The site on bacterial SsrA-binding protein poses a mixed chemical problem. Nonpolar side chains and strand backbone lie among lysines and arginines, so a binder has to cover greasy surface, satisfy backbone hydrogen-bond partners and accommodate charge all at once.

Target sequence: MVDLNDKTVATNRRARHEYDILDTWEAGLVLQGSEVKSLRESKVQIAESYVRPEGPELWLIGLHINPYSKTGNLATGHEPDQPRKLLMHRKEINQIIDHIDRDGLTVIPLKLYFSKGRAKIEIALARGRKLHDKRQAIAKRESQRETERSMARNQRNRS

Starting design, a 65-residue minibinder: MSEEMKKIIEELKEVLGGGKEPADVYIIEDRVMIINAPGFDSDKHDEYEEIADRLVEQIKREREQ

Every structure here, and every conclusion about binding, is computed rather than measured. Each mutant is made from the best design so far and compared with it, and all substitutions are in the binder.

## Mutant 1

What does I35V, in the second strand, do? It is predicted to destabilize the complex. The backbone hydrogen bond to target L31 survives, but valine lies against target Q32, whereas isoleucine touched target L87. The pose shifts, and the bond to target G117 passes from binder M33 to V32. Losing one carbon may loosen the strand's seating, and the starting design stays.

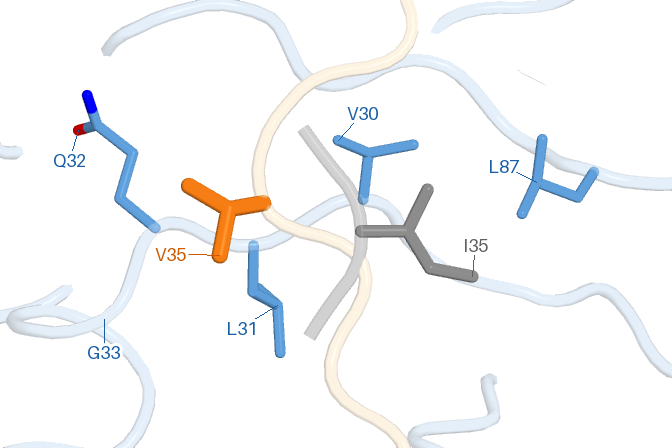
I35V near target L31, Q32 and L87, with the old side chain gray, the new one orange and target residues blue. Each close-up shows one of several predicted models, with close polar atoms joined by dashes; some don't hold up in repeat predictions, and the text doesn't count them.

## Mutant 2

How does Y26L, in the first strand, fare? It is predicted to be tolerated, with no real gain. Neither side chain has a steady target contact, which may explain the indifference, although contacts along the second strand rearrange. Y26 is kept.

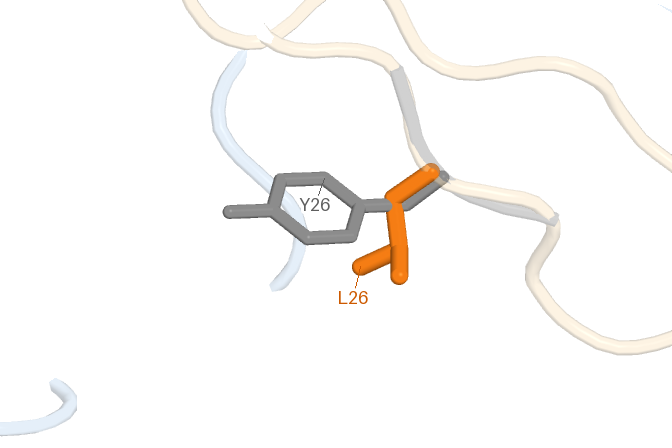
Y26L, with no target residue close enough to draw.

## Mutant 3

What follows from F40M in a loop, with E49R and A52Y in the second helix? The trio is predicted to be severely damaging and is dropped. No reliable pose emerges. Binder F40 had rested on target L87 and A52 on target R118, while E49 only grazed target H89. An arginine near R118 could be repelled, but no one substitution can be blamed.

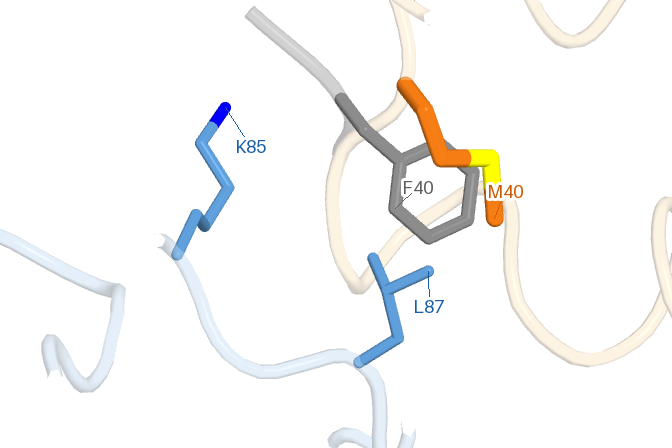
F40M beside target K85 and L87.

## Mutant 4

What about D43P, in the same loop, with E49N? The modelled interaction gets much weaker, and the pair is set aside. The binder's placement becomes uncertain. Proline cannot replace the salt bridge from binder D43 to target R90 and also restricts the backbone, though E49N may contribute.

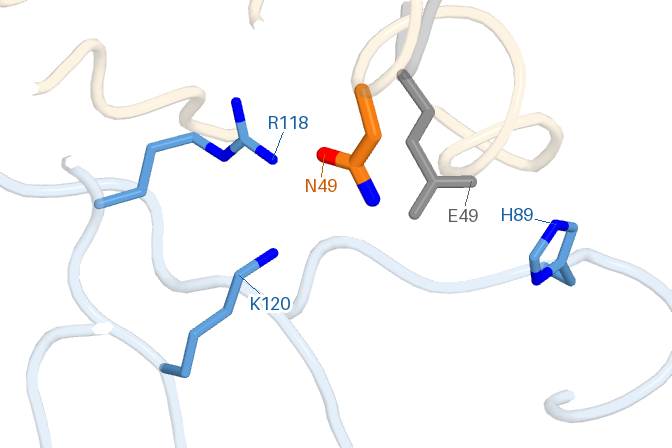
E49N laid onto the earlier design's pose, near target H89, R118 and K120.

## Mutant 5

What happens with I28V in the first strand, E29D just after it and H45F in the second helix? Together they are predicted to stabilize the complex, and all are carried forward. Binder residue 28 moves from target G33 and K37 to V36. Aspartate keeps the salt bridge to target R40 and also lies against it. Phenylalanine gives up histidine's hydrogen bond to the target M88 backbone but still covers target L87, M88 and H89. A nonpolar ring plausibly suits that patch, although the credit cannot be divided.

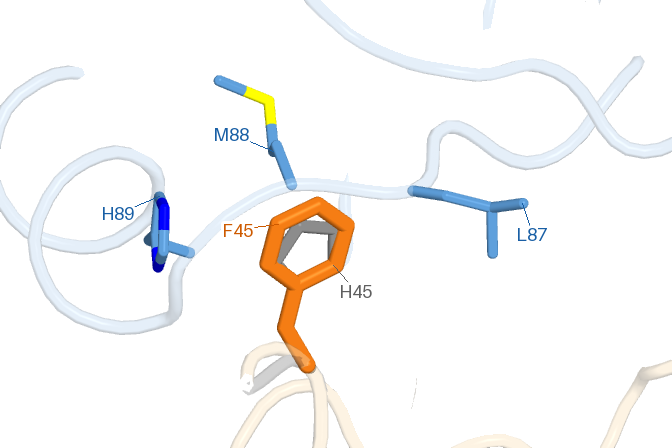
H45F against target L87, M88 and H89.

## Mutant 6

How do V28I and V32I in the strands combine with A52W? They are predicted to be damaging, so mutant 5 remains the best design so far. Tryptophan adds a hydrogen bond to the target K116 backbone, and I28 returns to target G33 and K37. However, binder residue 32 loses its backbone bond to target G117, and binder D53 its salt bridge to target R118. The added bulk may displace these pairings.

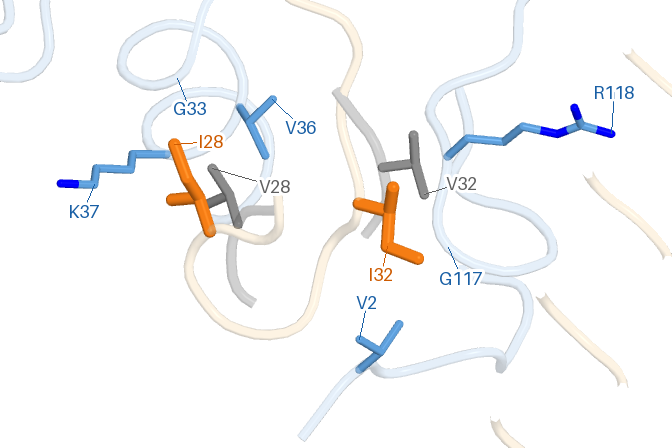
V32I and V28I, with target G33, V36, K37, G117 and R118.

## Mutant 7

What does A52M do alone? It is predicted to destabilize the complex greatly, and alanine stays. Both side chains contact target R118, so the contacts leave the loss unexplained. Space may be tight, since every larger residue here comes with a setback, but the tryptophan mutant's milder loss suggests size is not everything.

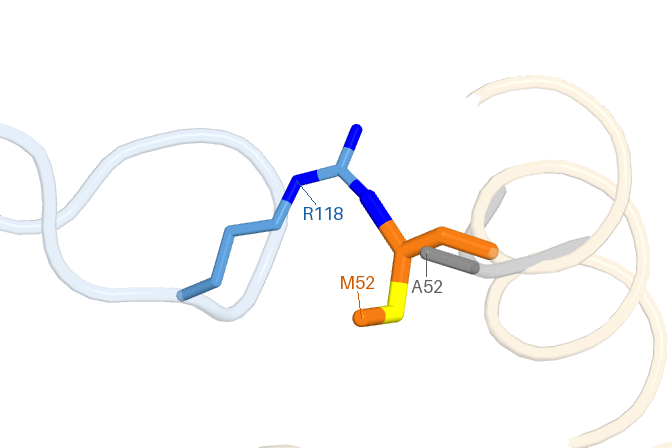
A52M next to target R118.

## Mutant 8

What is the effect of V32I with S42T in the loop and V56F in the second helix? The modelled interaction gets weaker, and none is retained. I32 keeps its backbone bond to target G117, and F56 spreads from target K116 to N5 and G117. Threonine keeps only one of serine's two hydrogen bonds to target E57, and binder D41 loses its salt bridge to target R90. The loop's losses may outweigh the helix's wider contact.

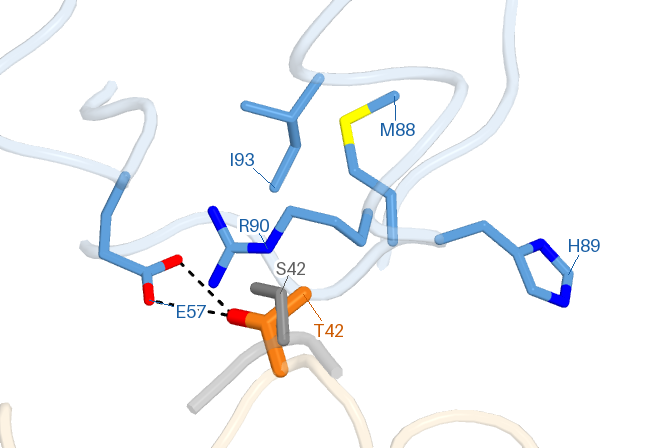
S42T near target E57 and R90.

## Mutant 9

How does the loop substitution D41Y turn out? It is predicted to be highly damaging and is discarded. Tyrosine removes a negative charge near target E57 and lies against E57 and P56. It also forfeits the salt bridge to target R90, while binder P38 loses its backbone bond to target K85. Those links appear to be worth more than relief from repulsion.

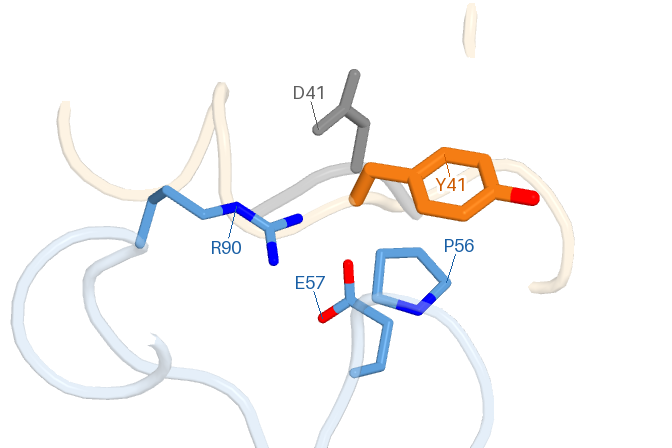
D41Y with target P56, E57 and R90.

## Mutant 10

What comes of D29Q, between the strands? The prediction is a less stable complex, so D29 remains. Glutamine still touches target R40 but, being neutral, cannot form the salt bridge. The charge itself seems to matter.

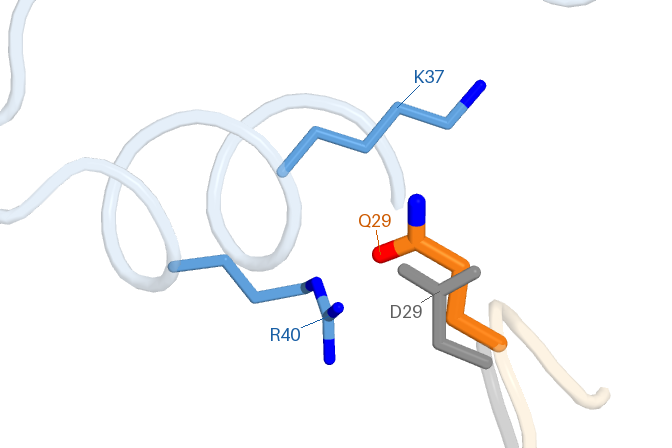
D29Q beside target K37 and R40.

## Mutant 11

And D30V, one position along? The modelled interaction gets far weaker, and aspartate is kept. No dependable pose is found, yet binder D30 had no steady target contact to lose. Perhaps it shapes the turn between the strands, a role for which branched valine is often ill suited.

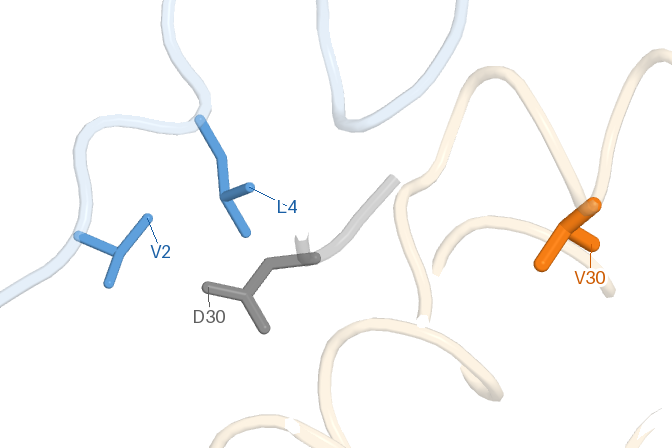
D30V laid onto the earlier design's pose, near target V2 and L4.

## Mutant 12

What do D30E and the helix substitutions F45Q and Y48I produce? They are predicted to destabilize the complex severely and are not adopted. The model cannot settle on a pose. Two binder rings that covered target L87 are gone, and the turn is altered too, so either change could be responsible.

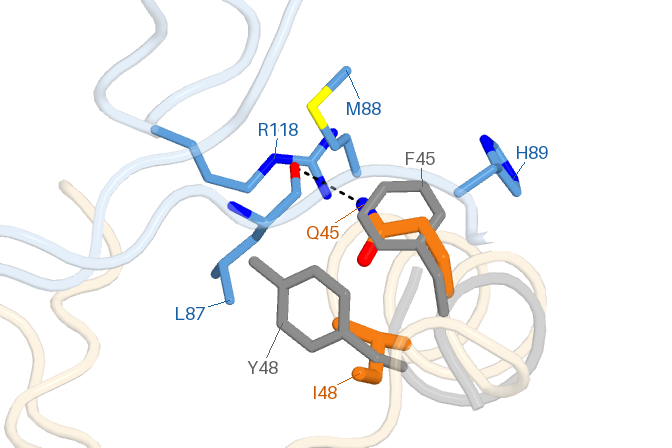
F45Q and Y48I, with target L87, M88, H89 and R118.

## Mutant 13

What results from M33F and I35V, both in the second strand? The pair is predicted to be advantageous and joins the best design so far. Methionine touched only target V36, whereas phenylalanine reaches V36, R40 and F114, plausibly filling a nonpolar recess. V35 adds target G33 to the Q32 contact that I35 had. Binder Y26, V28 and I34 gain contacts with target V36, R40 and L87, respectively. I35V alone was unfavorable in the starting design, so either its effect depends on context or M33F outweighs it.

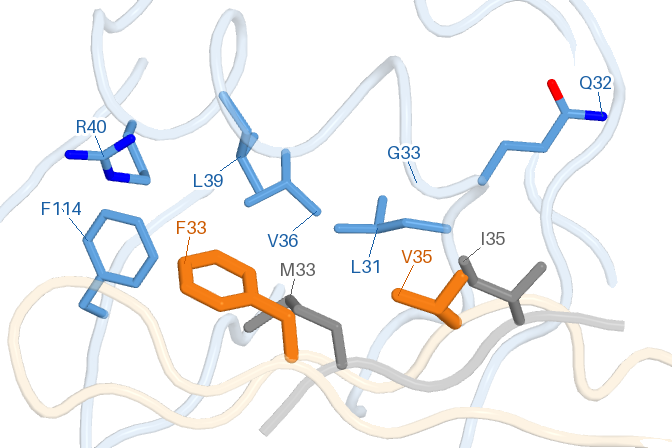
M33F and I35V among target Q32, G33, V36, R40 and F114.

## Mutant 14

How do I34V, S42Q and E49Y, spanning strand, loop and helix, fare? A much weaker interaction is predicted, and they are left behind. No trustworthy pose remains. Binder I34 had bonded to the target L31 backbone and touched target L87, S42 had bonded twice to target E57, and E49 made only glancing contacts. Glutamine may be too long for serine's place, but its effect is not isolated.

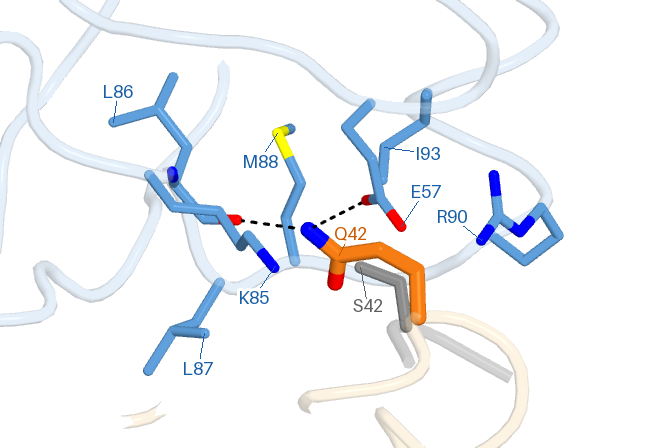
S42Q near target E57, K85 and R90.

## Mutant 15

What does P38E, in the loop after the second strand, do? It is predicted to stabilize the complex and is carried forward. The backbone bond to target K85 persists, and glutamate adds contacts with target V30 and W59. No new salt bridge appears, so the benefit may come from the longer side chain's packing or a freer backbone.

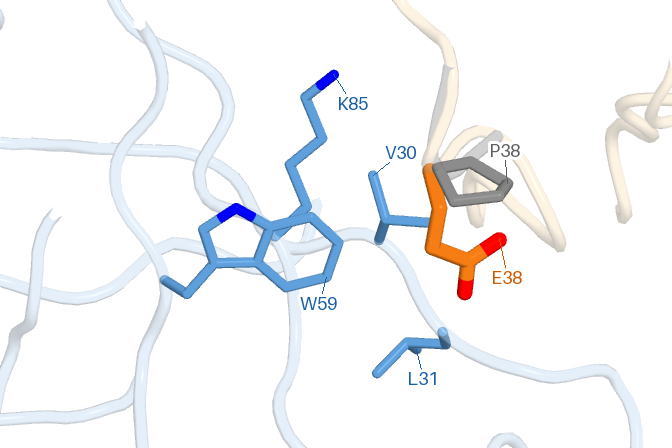
P38E with target V30, W59 and K85.

## Mutant 16

What happens with R31N and F33L in the second strand and A37L just beyond? The set is predicted to be very damaging and is dropped. The binder has no convincing placement. Its R31 had hydrogen-bonded to target N5 and lain against F114 and G117, its F33 covered target V36, R40 and F114, and its A37 touched target V30. Shortened reach at the first two positions or crowding at the third could be the cause.

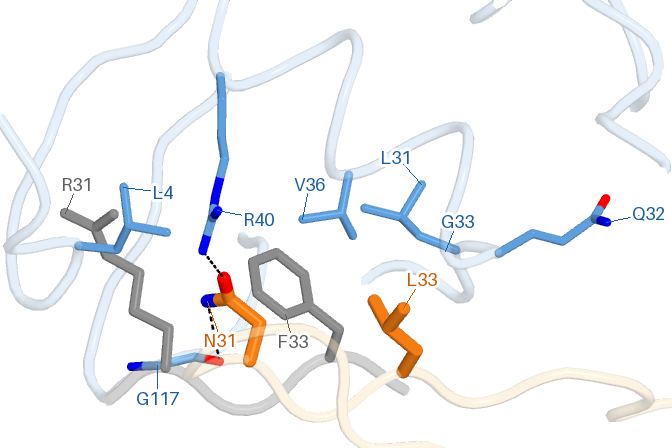
R31N and F33L near target L4, V36, R40 and G117.

## Mutant 17

What about F40Y with F45K? The modelled interaction gets substantially weaker, so both phenylalanines stay. Tyrosine still touches target L87 but loses the backbone bond to target K85, and binder E38 leaves target V30 and W59. Lysine keeps the neighbors of binder F45 but brings charge to a largely nonpolar patch. New salt bridges from binder E49 to target R118 and K120 evidently do not compensate.

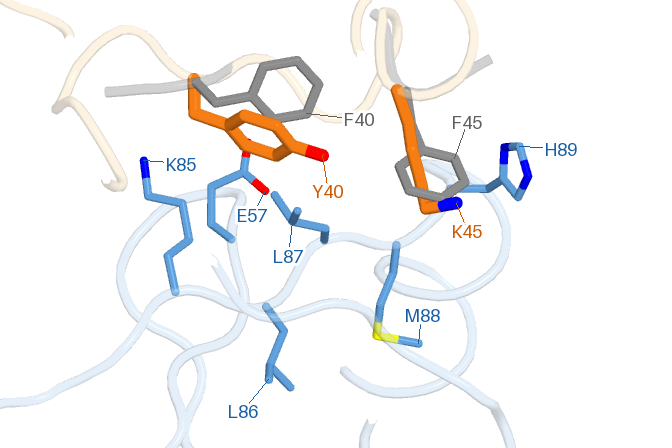
F45K and F40Y beside target K85, L87, M88 and H89.

## Mutant 18

What is the outcome of F33A, F40M and F45L? They are predicted to destabilize the complex greatly and are not kept. Alanine merely brushes target V36 and no longer reaches R40 or F114, and binder Y26 and V28 lose their contacts with target V36 and R40. M40 and L45 retain their predecessors' partners. This points toward F33A, without isolating it.

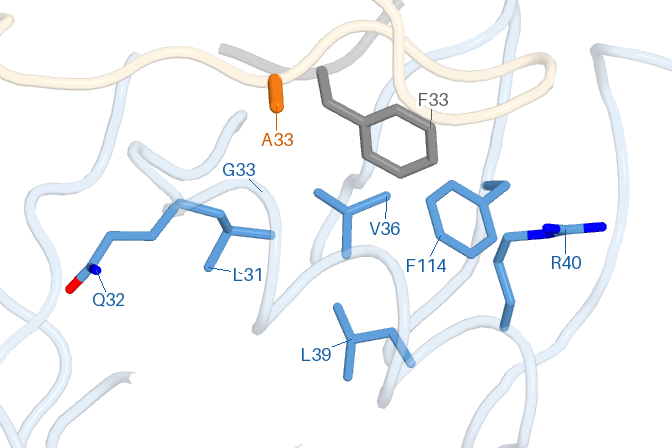
F33A with target V36, R40 and F114.

## The resulting design

Mutant 15 is the best overall, carrying I28V, E29D, M33F, I35V, P38E and H45F. It is predicted to bind far better than the starting design, with a confidently modelled interface.

Final sequence: MSEEMKKIIEELKEVLGGGKEPADVYIVDDRVFIVNAEGFDSDKFDEYEEIADRLVEQIKREREQ

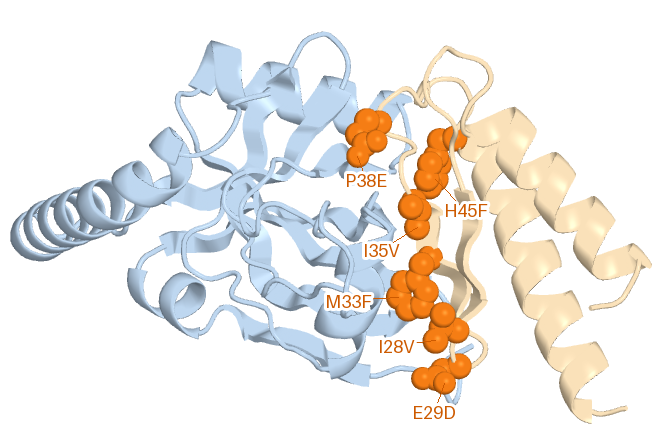
The whole final complex, with the target pale blue, the binder pale orange and side chains that differ from the start as orange spheres.

## What this target wants

The predictions favor a binder whose backbone pairs with target G117 through residue 32, L31 through 34 and 36, and K85 through 38 and 40. Around these bonds they favor nonpolar cover: binder F33 against target V36 and F114, and binder I34, F40, F45 and Y48 around target L87. Support for the individual rings comes only from combined substitutions. Glutamate is preferred to proline at binder position 38, beside target V30 and W59.

The favored design also answers the target's arginines with acids, placing D29 at target R40, D41 and D43 at target R90, and D53 at target R118. Its S42 hydrogen-bonds to target E57, and its R31 to target N5.

The predictions argue against removing the charge at binder 29 or 41, enlarging A52, stripping away the aromatic rings, or replacing D30 with valine, even though that aspartate has no steady contact with the target.